Scientist: The target is a transcriptional regulator from Gammaproteobacteria.

Its sequence is MNCNPINWEDVPYTPSKYDDVTVPNGVVSIIVDQDVSILAAWRIYRGLSQYEVAEKLNTAQSTVSQWEASDRPQKRTREKLAALYNCTPEQLIP

The starting minibinder is SPPQLRAQPIAPGRVRVIVRVAGKQRSVVLSSSSSSSELERQLKDLFRFFLENGGSIEELERFLKQESHKLSFSVQKAAERVIKALQ

Backbone model:
Amino acid sequence: MNCNPINWEDVPYTPSKYDDVTVPNGVVSIIVDQDVSILAAWRIYRGLSQYEVAEKLNTAQSTVSQWEASDRPQKRTREKLAALYNCTPEQLIP
Amino acid sequence: SPPQLRAQPIAPGRVRVIVRVAGKQRSVVLSSSSSSSELERQLKDLFRFFLENGGSIEELERFLKQESHKLSFSVQKAAERVIKALQ
């Protein structure tokens, strides 16, 4: 944890697509400010209500609410939502 | 020179955050596998050092906007929470 002298220009590693995912700062801000799941934050970020998501995916609003409450949304669910939110399924993992 | 912060990805799941302020430098290595409370503790120590030596909240917010693409989601969340708590 302690500070070490570090060269400001000393960056030997370039991230790949298999490193940890990044999420737009606006989505992270919604999570922190509103204390909501990442699924809910993406929906809010895209300006959609749960009703609108349910309509677009031909499902019930209660199902969308259940997805957003889950701490382990299924890959198939993440794929559907990623297509709708124009992001990757990896960006929807809690 | 003016107060500065940077993120340096150094390995899969590891990023170094460096601050320079008032002629001093400090850094921390953050792991995406660390708990949120551990990341928050590490970032709080570093950001308090930055603020106590003449850095500003606006500079911390700018750091997140400009460097978030180098940070994992867990680190992004911890940093946002710490900045909010330090205001």

Colleague: Every structure and binding effect here comes from computational prediction, so each is presumably a fair guess, but none is a measurement.

Scientist: What happens with Q8R and A11G, both in the binder's first strand?

Colleague: That candidate is a far poorer predicted binder. In the parent, Q8 hydrogen-bonds to the backbone of target W8 and rests against target V11, while A11 grazes target Y13. The candidate cannot be placed reliably, so its contacts are unknown and neither mutation can be singled out.

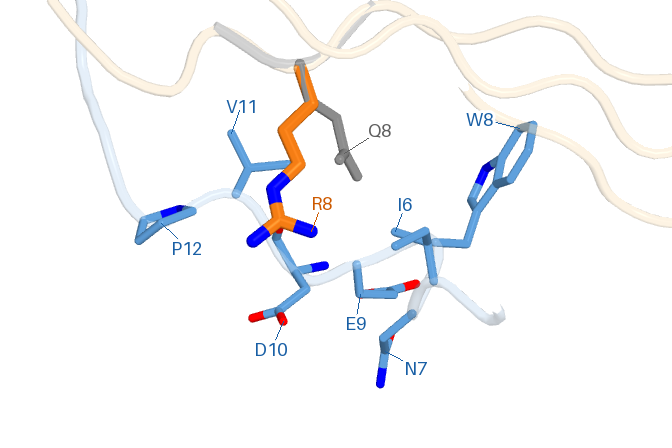
Q8R overlaid on the parent's pose near target W8 and V11, with the old side chain gray, the new one orange and target residues blue. Here and below, any dashes link polar atoms that lie close in one sampled model; the text goes by what most predictions agree on, which may be fewer bonds.

Scientist: How about P9K in the first strand with E80N in the third helix?

Colleague: The pair is predicted to bind more tightly and becomes the parent. Where proline lay against target P15, lysine lies along target Y13 and forms a salt bridge with target D19. N80 keeps contact with target V32 and hydrogen-bonds to target N25, whereas the glutamate bonded to target S29. Both mutations make the binder more positive, which may suit this acidic surface, though their contributions cannot be separated.

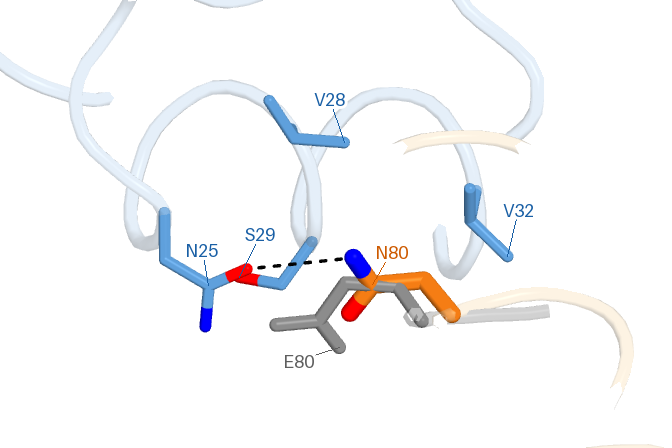
E80N beside target N25, V28, S29 and V32.

Scientist: What if that parent takes Q4R, A11G and Q76L?

Colleague: It is predicted to bind far more weakly. The parent's Q4, in the first strand, touches target W8, and its Q76, in the third helix, hydrogen-bonds to the backbone of target V23. Leucine's side chain cannot make that bond, but without a trustworthy complex the cause stays open.

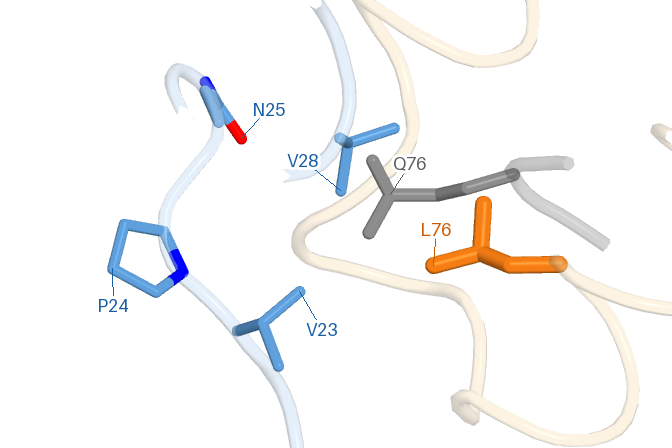
Q76L with target V23, P24, N25 and V28.

Scientist: And R16Y and R20K in the second strand, plus L71Y in a loop?

Colleague: This is a much poorer predicted binder. In the parent, R20 leans on target W8, while R16 and L71 only brush target I6 and T22, respectively. No dependable arrangement emerges to show which replacement does the damage.

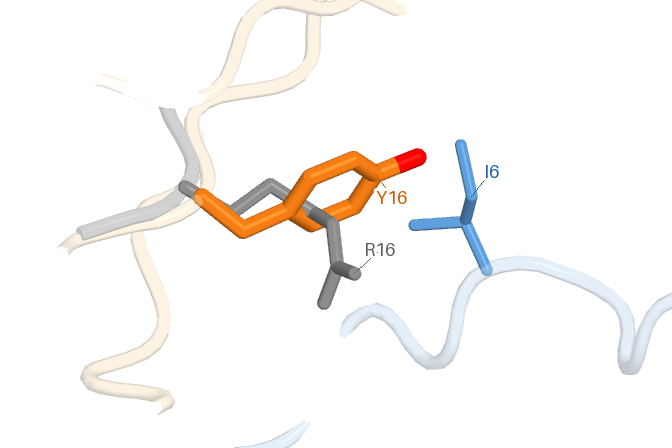
R16Y near target I6, with the candidate laid onto the parent's pose.

Scientist: What does A11G do alone?

Colleague: It makes a poorer predicted binder. Either residue just grazes target Y13, but the backbone of nearby binder G13 loses its hydrogen bond to target D20. Glycine's flexibility may loosen the strand where it enters that loop.

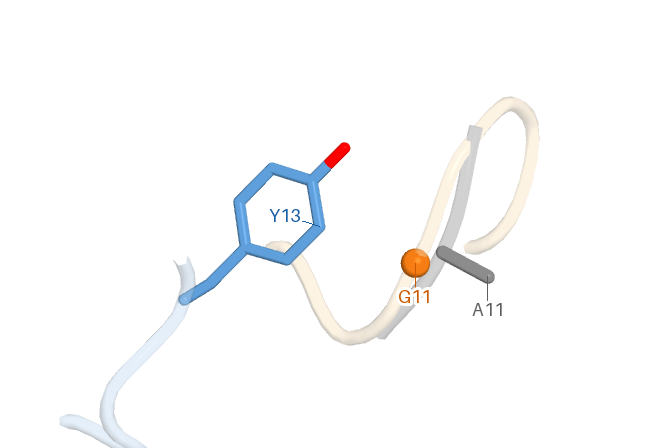
A11G next to target Y13.

Scientist: And Q4R alone?

Colleague: Predicted binding is about the same, so the parent stays. Arginine rests on target W8 as glutamine does, suggesting that either long side chain can cover the ring and the charge adds little.

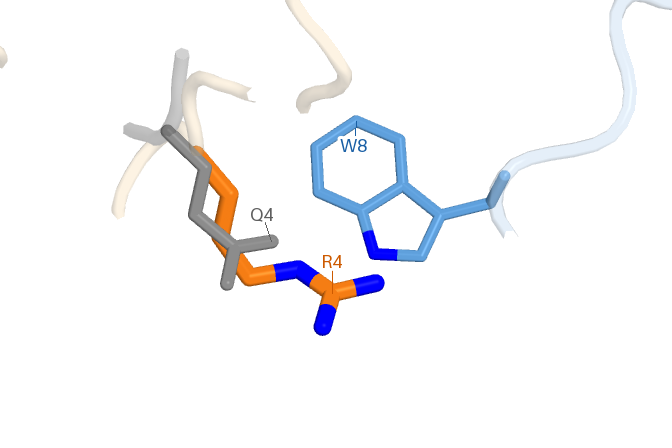
Q4R beside target W8.

Scientist: How does Q8R fare by itself?

Colleague: The candidate is predicted to bind more weakly. This parent's Q8 hydrogen-bonds to the backbone of target N7 and E9. Arginine gives up those bonds and settles against target D10, which loses its salt bridges to binder R6 and K70. A compact amide probably fits this exposed backbone better.

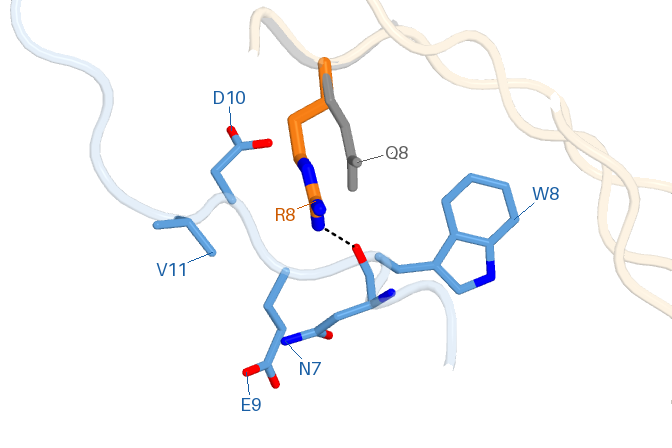
Q8R along the target stretch from N7 to V11.

Scientist: Suppose A11G is paired with Q76L.

Colleague: The result is a far poorer predicted binder. L76 still touches target V28 but loses the backbone bond to target V23, and the binder shifts. Despite new contacts with target V32, binder F73 leaves target V28 and I31, and binder G13 loses its bond to target D20. The drop exceeds that of A11G alone, so leucine seems to add to the harm in this background.

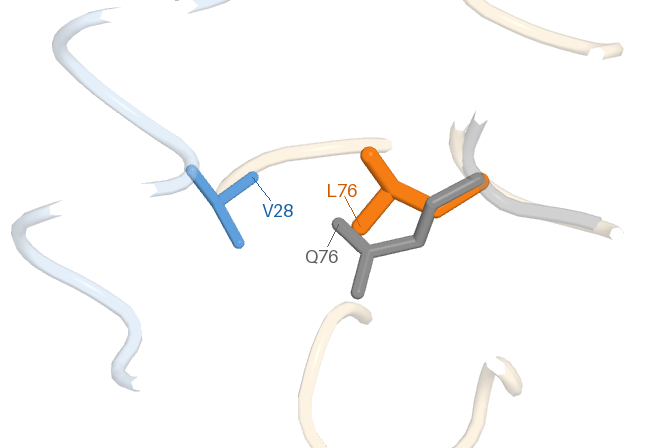
Q76L near target V28, with the parent laid onto the candidate's pose.

Scientist: What about R20L with K77E and R81K in the third helix?

Colleague: That combination is predicted to bind much more weakly. The parent's R20, K77 and R81 contact target W8, V28 and V32, respectively. Losing positive charge against an acidic partner might hurt, but the candidate's placement is too uncertain for contacts to explain it.

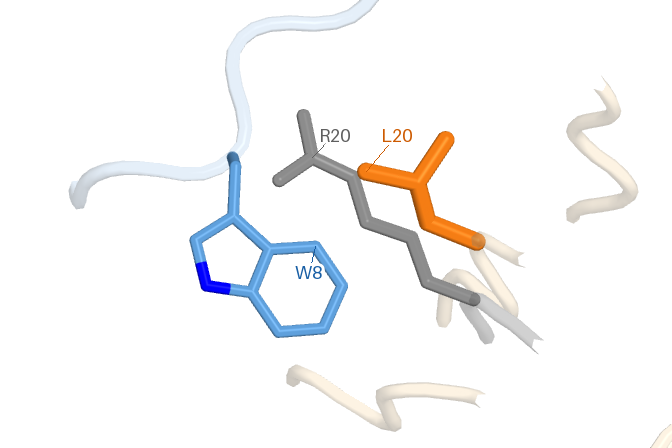
R20L beside target W8, superimposed on the parent's pose.

Scientist: What comes of K9V with K77R?

Colleague: A far poorer predicted binder. V9 stays against target Y13 but cannot form the salt bridge to target D19. R77 only skims target V28 and V32, where lysine sat firmly on V28. Other contacts go too, including binder R20 with target W8. Both patches are disturbed, so either mutation could be responsible.

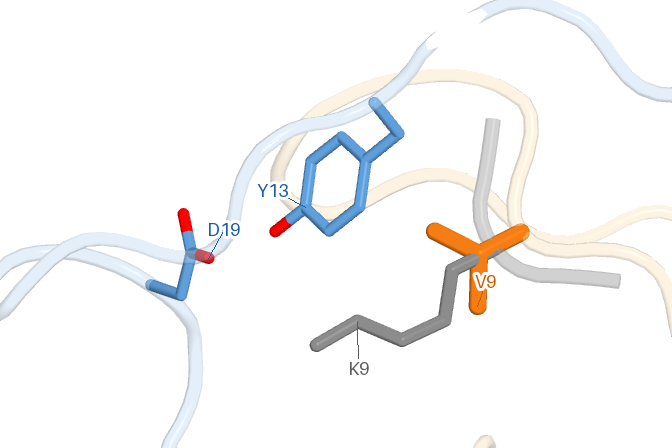
K9V with target Y13 and D19.

Scientist: And S32Y, in a binder loop?

Colleague: It is predicted to bind more weakly. Serine hydrogen-bonds to target D20, whereas tyrosine makes only glancing contact with target Y18 and D20. Binder G13 also loses its bond to that aspartate. The ring is probably too bulky to put its hydroxyl where serine's sits.

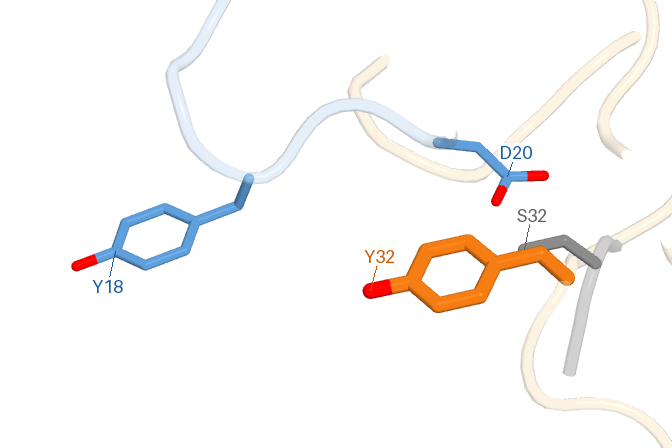
S32Y near target Y18 and D20.

Scientist: How does A11G do alongside K77L?

Colleague: This candidate is predicted to bind about as tightly as the parent, and neither mutation is kept. G11 still grazes target Y13. L77 reaches target I31 as well as V28, and binder K84 gains contact with target V32. Since A11G alone is harmful, leucine appears to compensate, plausibly by covering more of the target's hydrophobic helix face.

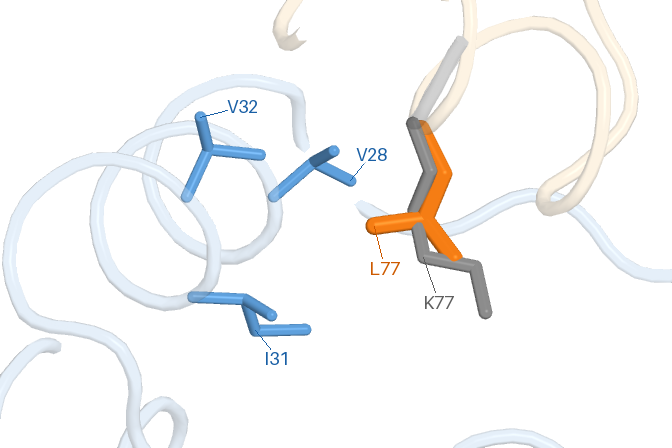
K77L with target V28, I31 and V32.

Scientist: What about Q25E in the third strand, K65E in the second helix and I83V in the third helix?

Colleague: Together they give a better predicted binder, which becomes the parent. The mutated residues' contacts hardly explain it. Binder position 25 stays in faint contact with target I6, now also P5, position 65 just brushes target N25, and position 83 has no lasting contact. Elsewhere, binder F73 and K84 gain hydrogen bonds to the backbone of target V21 and V32, while the salt bridges to target D10 and D19 disappear. The benefit may be indirect.

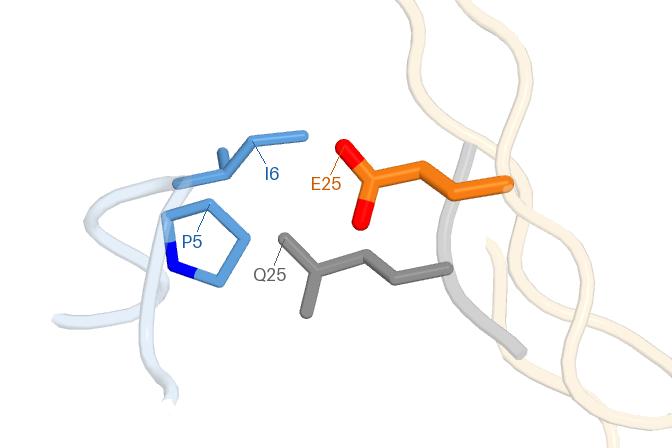
Q25E beside target P5 and I6.

Scientist: What happens with Q8N and the reversal E65K?

Colleague: Predicted binding is essentially unchanged, and the parent stays. N8 hydrogen-bonds to the backbone of target W8 and touches target E9, where this parent's Q8 makes only light contact. Binder position 65 remains at the fringe of target N25. Asparagine seems tolerated, although the two mutations could offset each other.

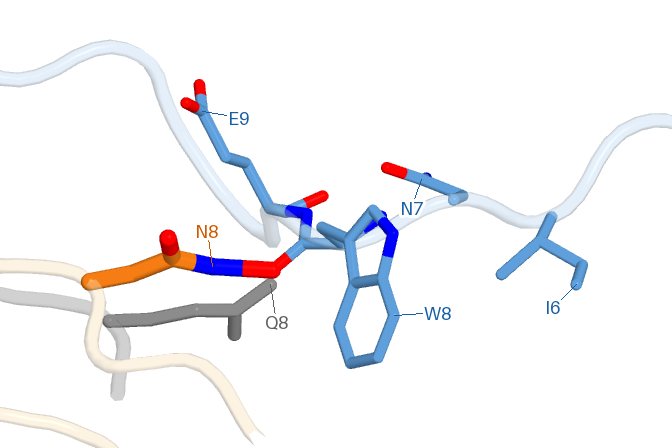
Q8N with target I6, N7, W8 and E9.

Scientist: And F73Y, in the third helix?

Colleague: It is an equally good predicted binder, roughly, so phenylalanine stays. Both rings nestle among target V23, V28, I31 and I38, and both residues pair their backbone with target V21. The shared aromatic ring probably matters more than the hydroxyl.

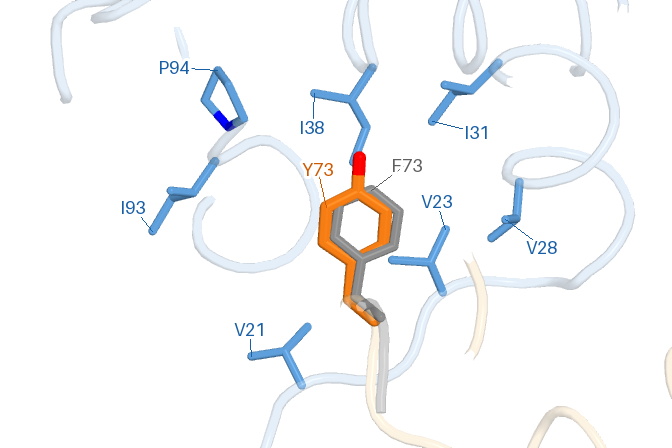
F73Y among target V21, V23, V28, I31 and I38.

Scientist: What does Q76L do alone on this parent?

Colleague: The candidate is predicted to bind more tightly and becomes the parent. Leucine gives up glutamine's contact with target T22 and its backbone bond to target V23, and lies against target N25 and V28. Binder F73 loses its backbone bond, but binder K9 regains the salt bridge to target D19 and binder Q8 meets target V11. A nonpolar side chain plausibly suits the surface around target V28. The earlier Q76L candidates both carry A11G and lack Q25E, K65E and I83V, so the benefit appears to depend on background.

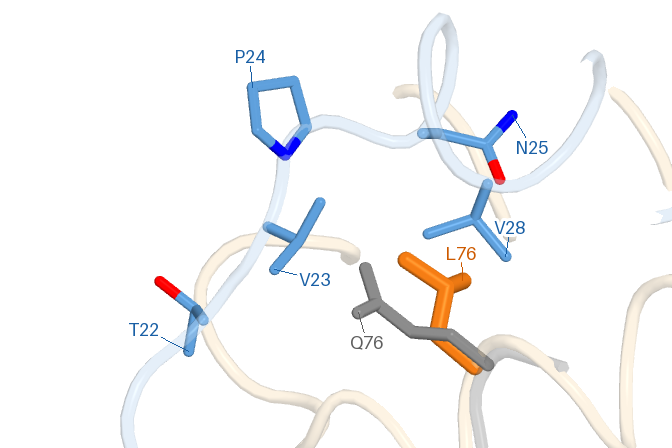
Q76L beside target T22, V23, N25 and V28.

Scientist: With L76 in place, how does F73Y fare?

Colleague: Predicted binding stays about level, and the mutation is not kept. Tyrosine meets the same hydrophobic target residues as phenylalanine. Binder Q8 loses contact with target V11, at no evident cost.

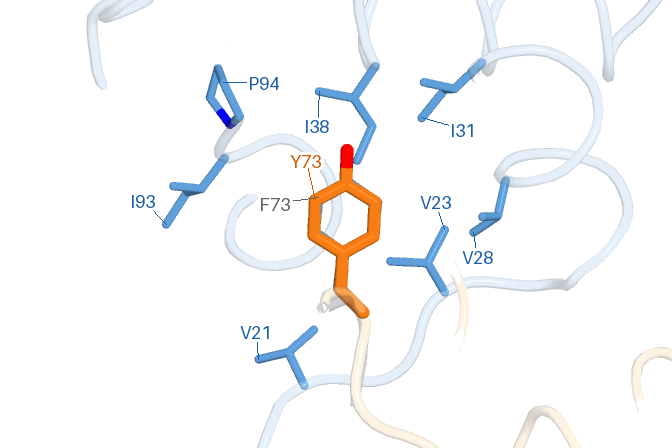
F73Y with target V23, V28, I31 and I38.

Scientist: Which design is best overall?

Colleague: The one carrying P9K, Q25E, K65E, Q76L, E80N and I83V. It is a far better predicted binder than the starting design, and its interface is modelled with confidence.

Its sequence is SPPQLRAQKIAPGRVRVIVRVAGKERSVVLSSSSSSSELERQLKDLFRFFLENGGSIEELERFLEQESHKLSFSVLKAANRVVKALQ

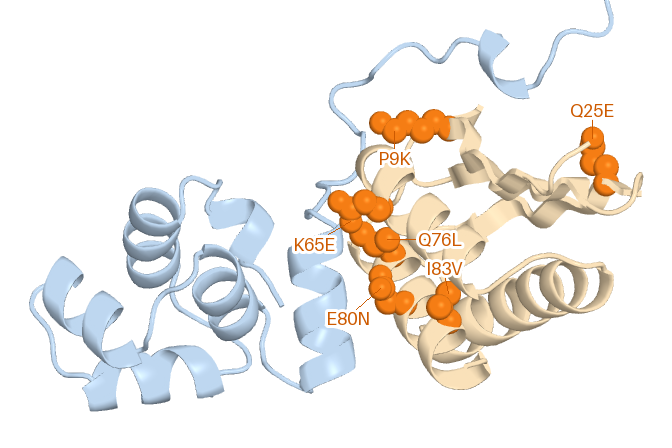
The final complex, with the target pale blue, the binder pale orange and side chains that differ from the start as orange spheres.

Scientist: So what does this target want from a binder?

Colleague: The predictions favor two gripping surfaces. On one, the binder's third helix covers the hydrophobic patch of target V23, V28, I31, V32 and I38. An aromatic ring at binder position 73 sits at its center, with phenylalanine and tyrosine serving about equally. Leucine is favored at 76 in the final background and looks promising at 77. Around the edge, binder E65 and N80 hydrogen-bond to target N25, and binder K84 to the backbone of target V32.

On the other, the binder's strands and loops follow the target's N-terminal stretch. Binder Q4, R6, I18 and R20 surround target W8. The predictions favor an amide at binder position 8, lysine at 9 within reach of target D19, alanine at 11, and a small hydrogen-bond donor at 32 to hold target D20 together with the backbone of binder G13.

They disfavor arginine at 8, glycine at 11 and tyrosine at 32, each harmful alone, and Q76L paired with A11G. The combinations that replace binder R20, or join K9V with K77R, also give much weaker predicted binding, though no single mutation in them can be blamed.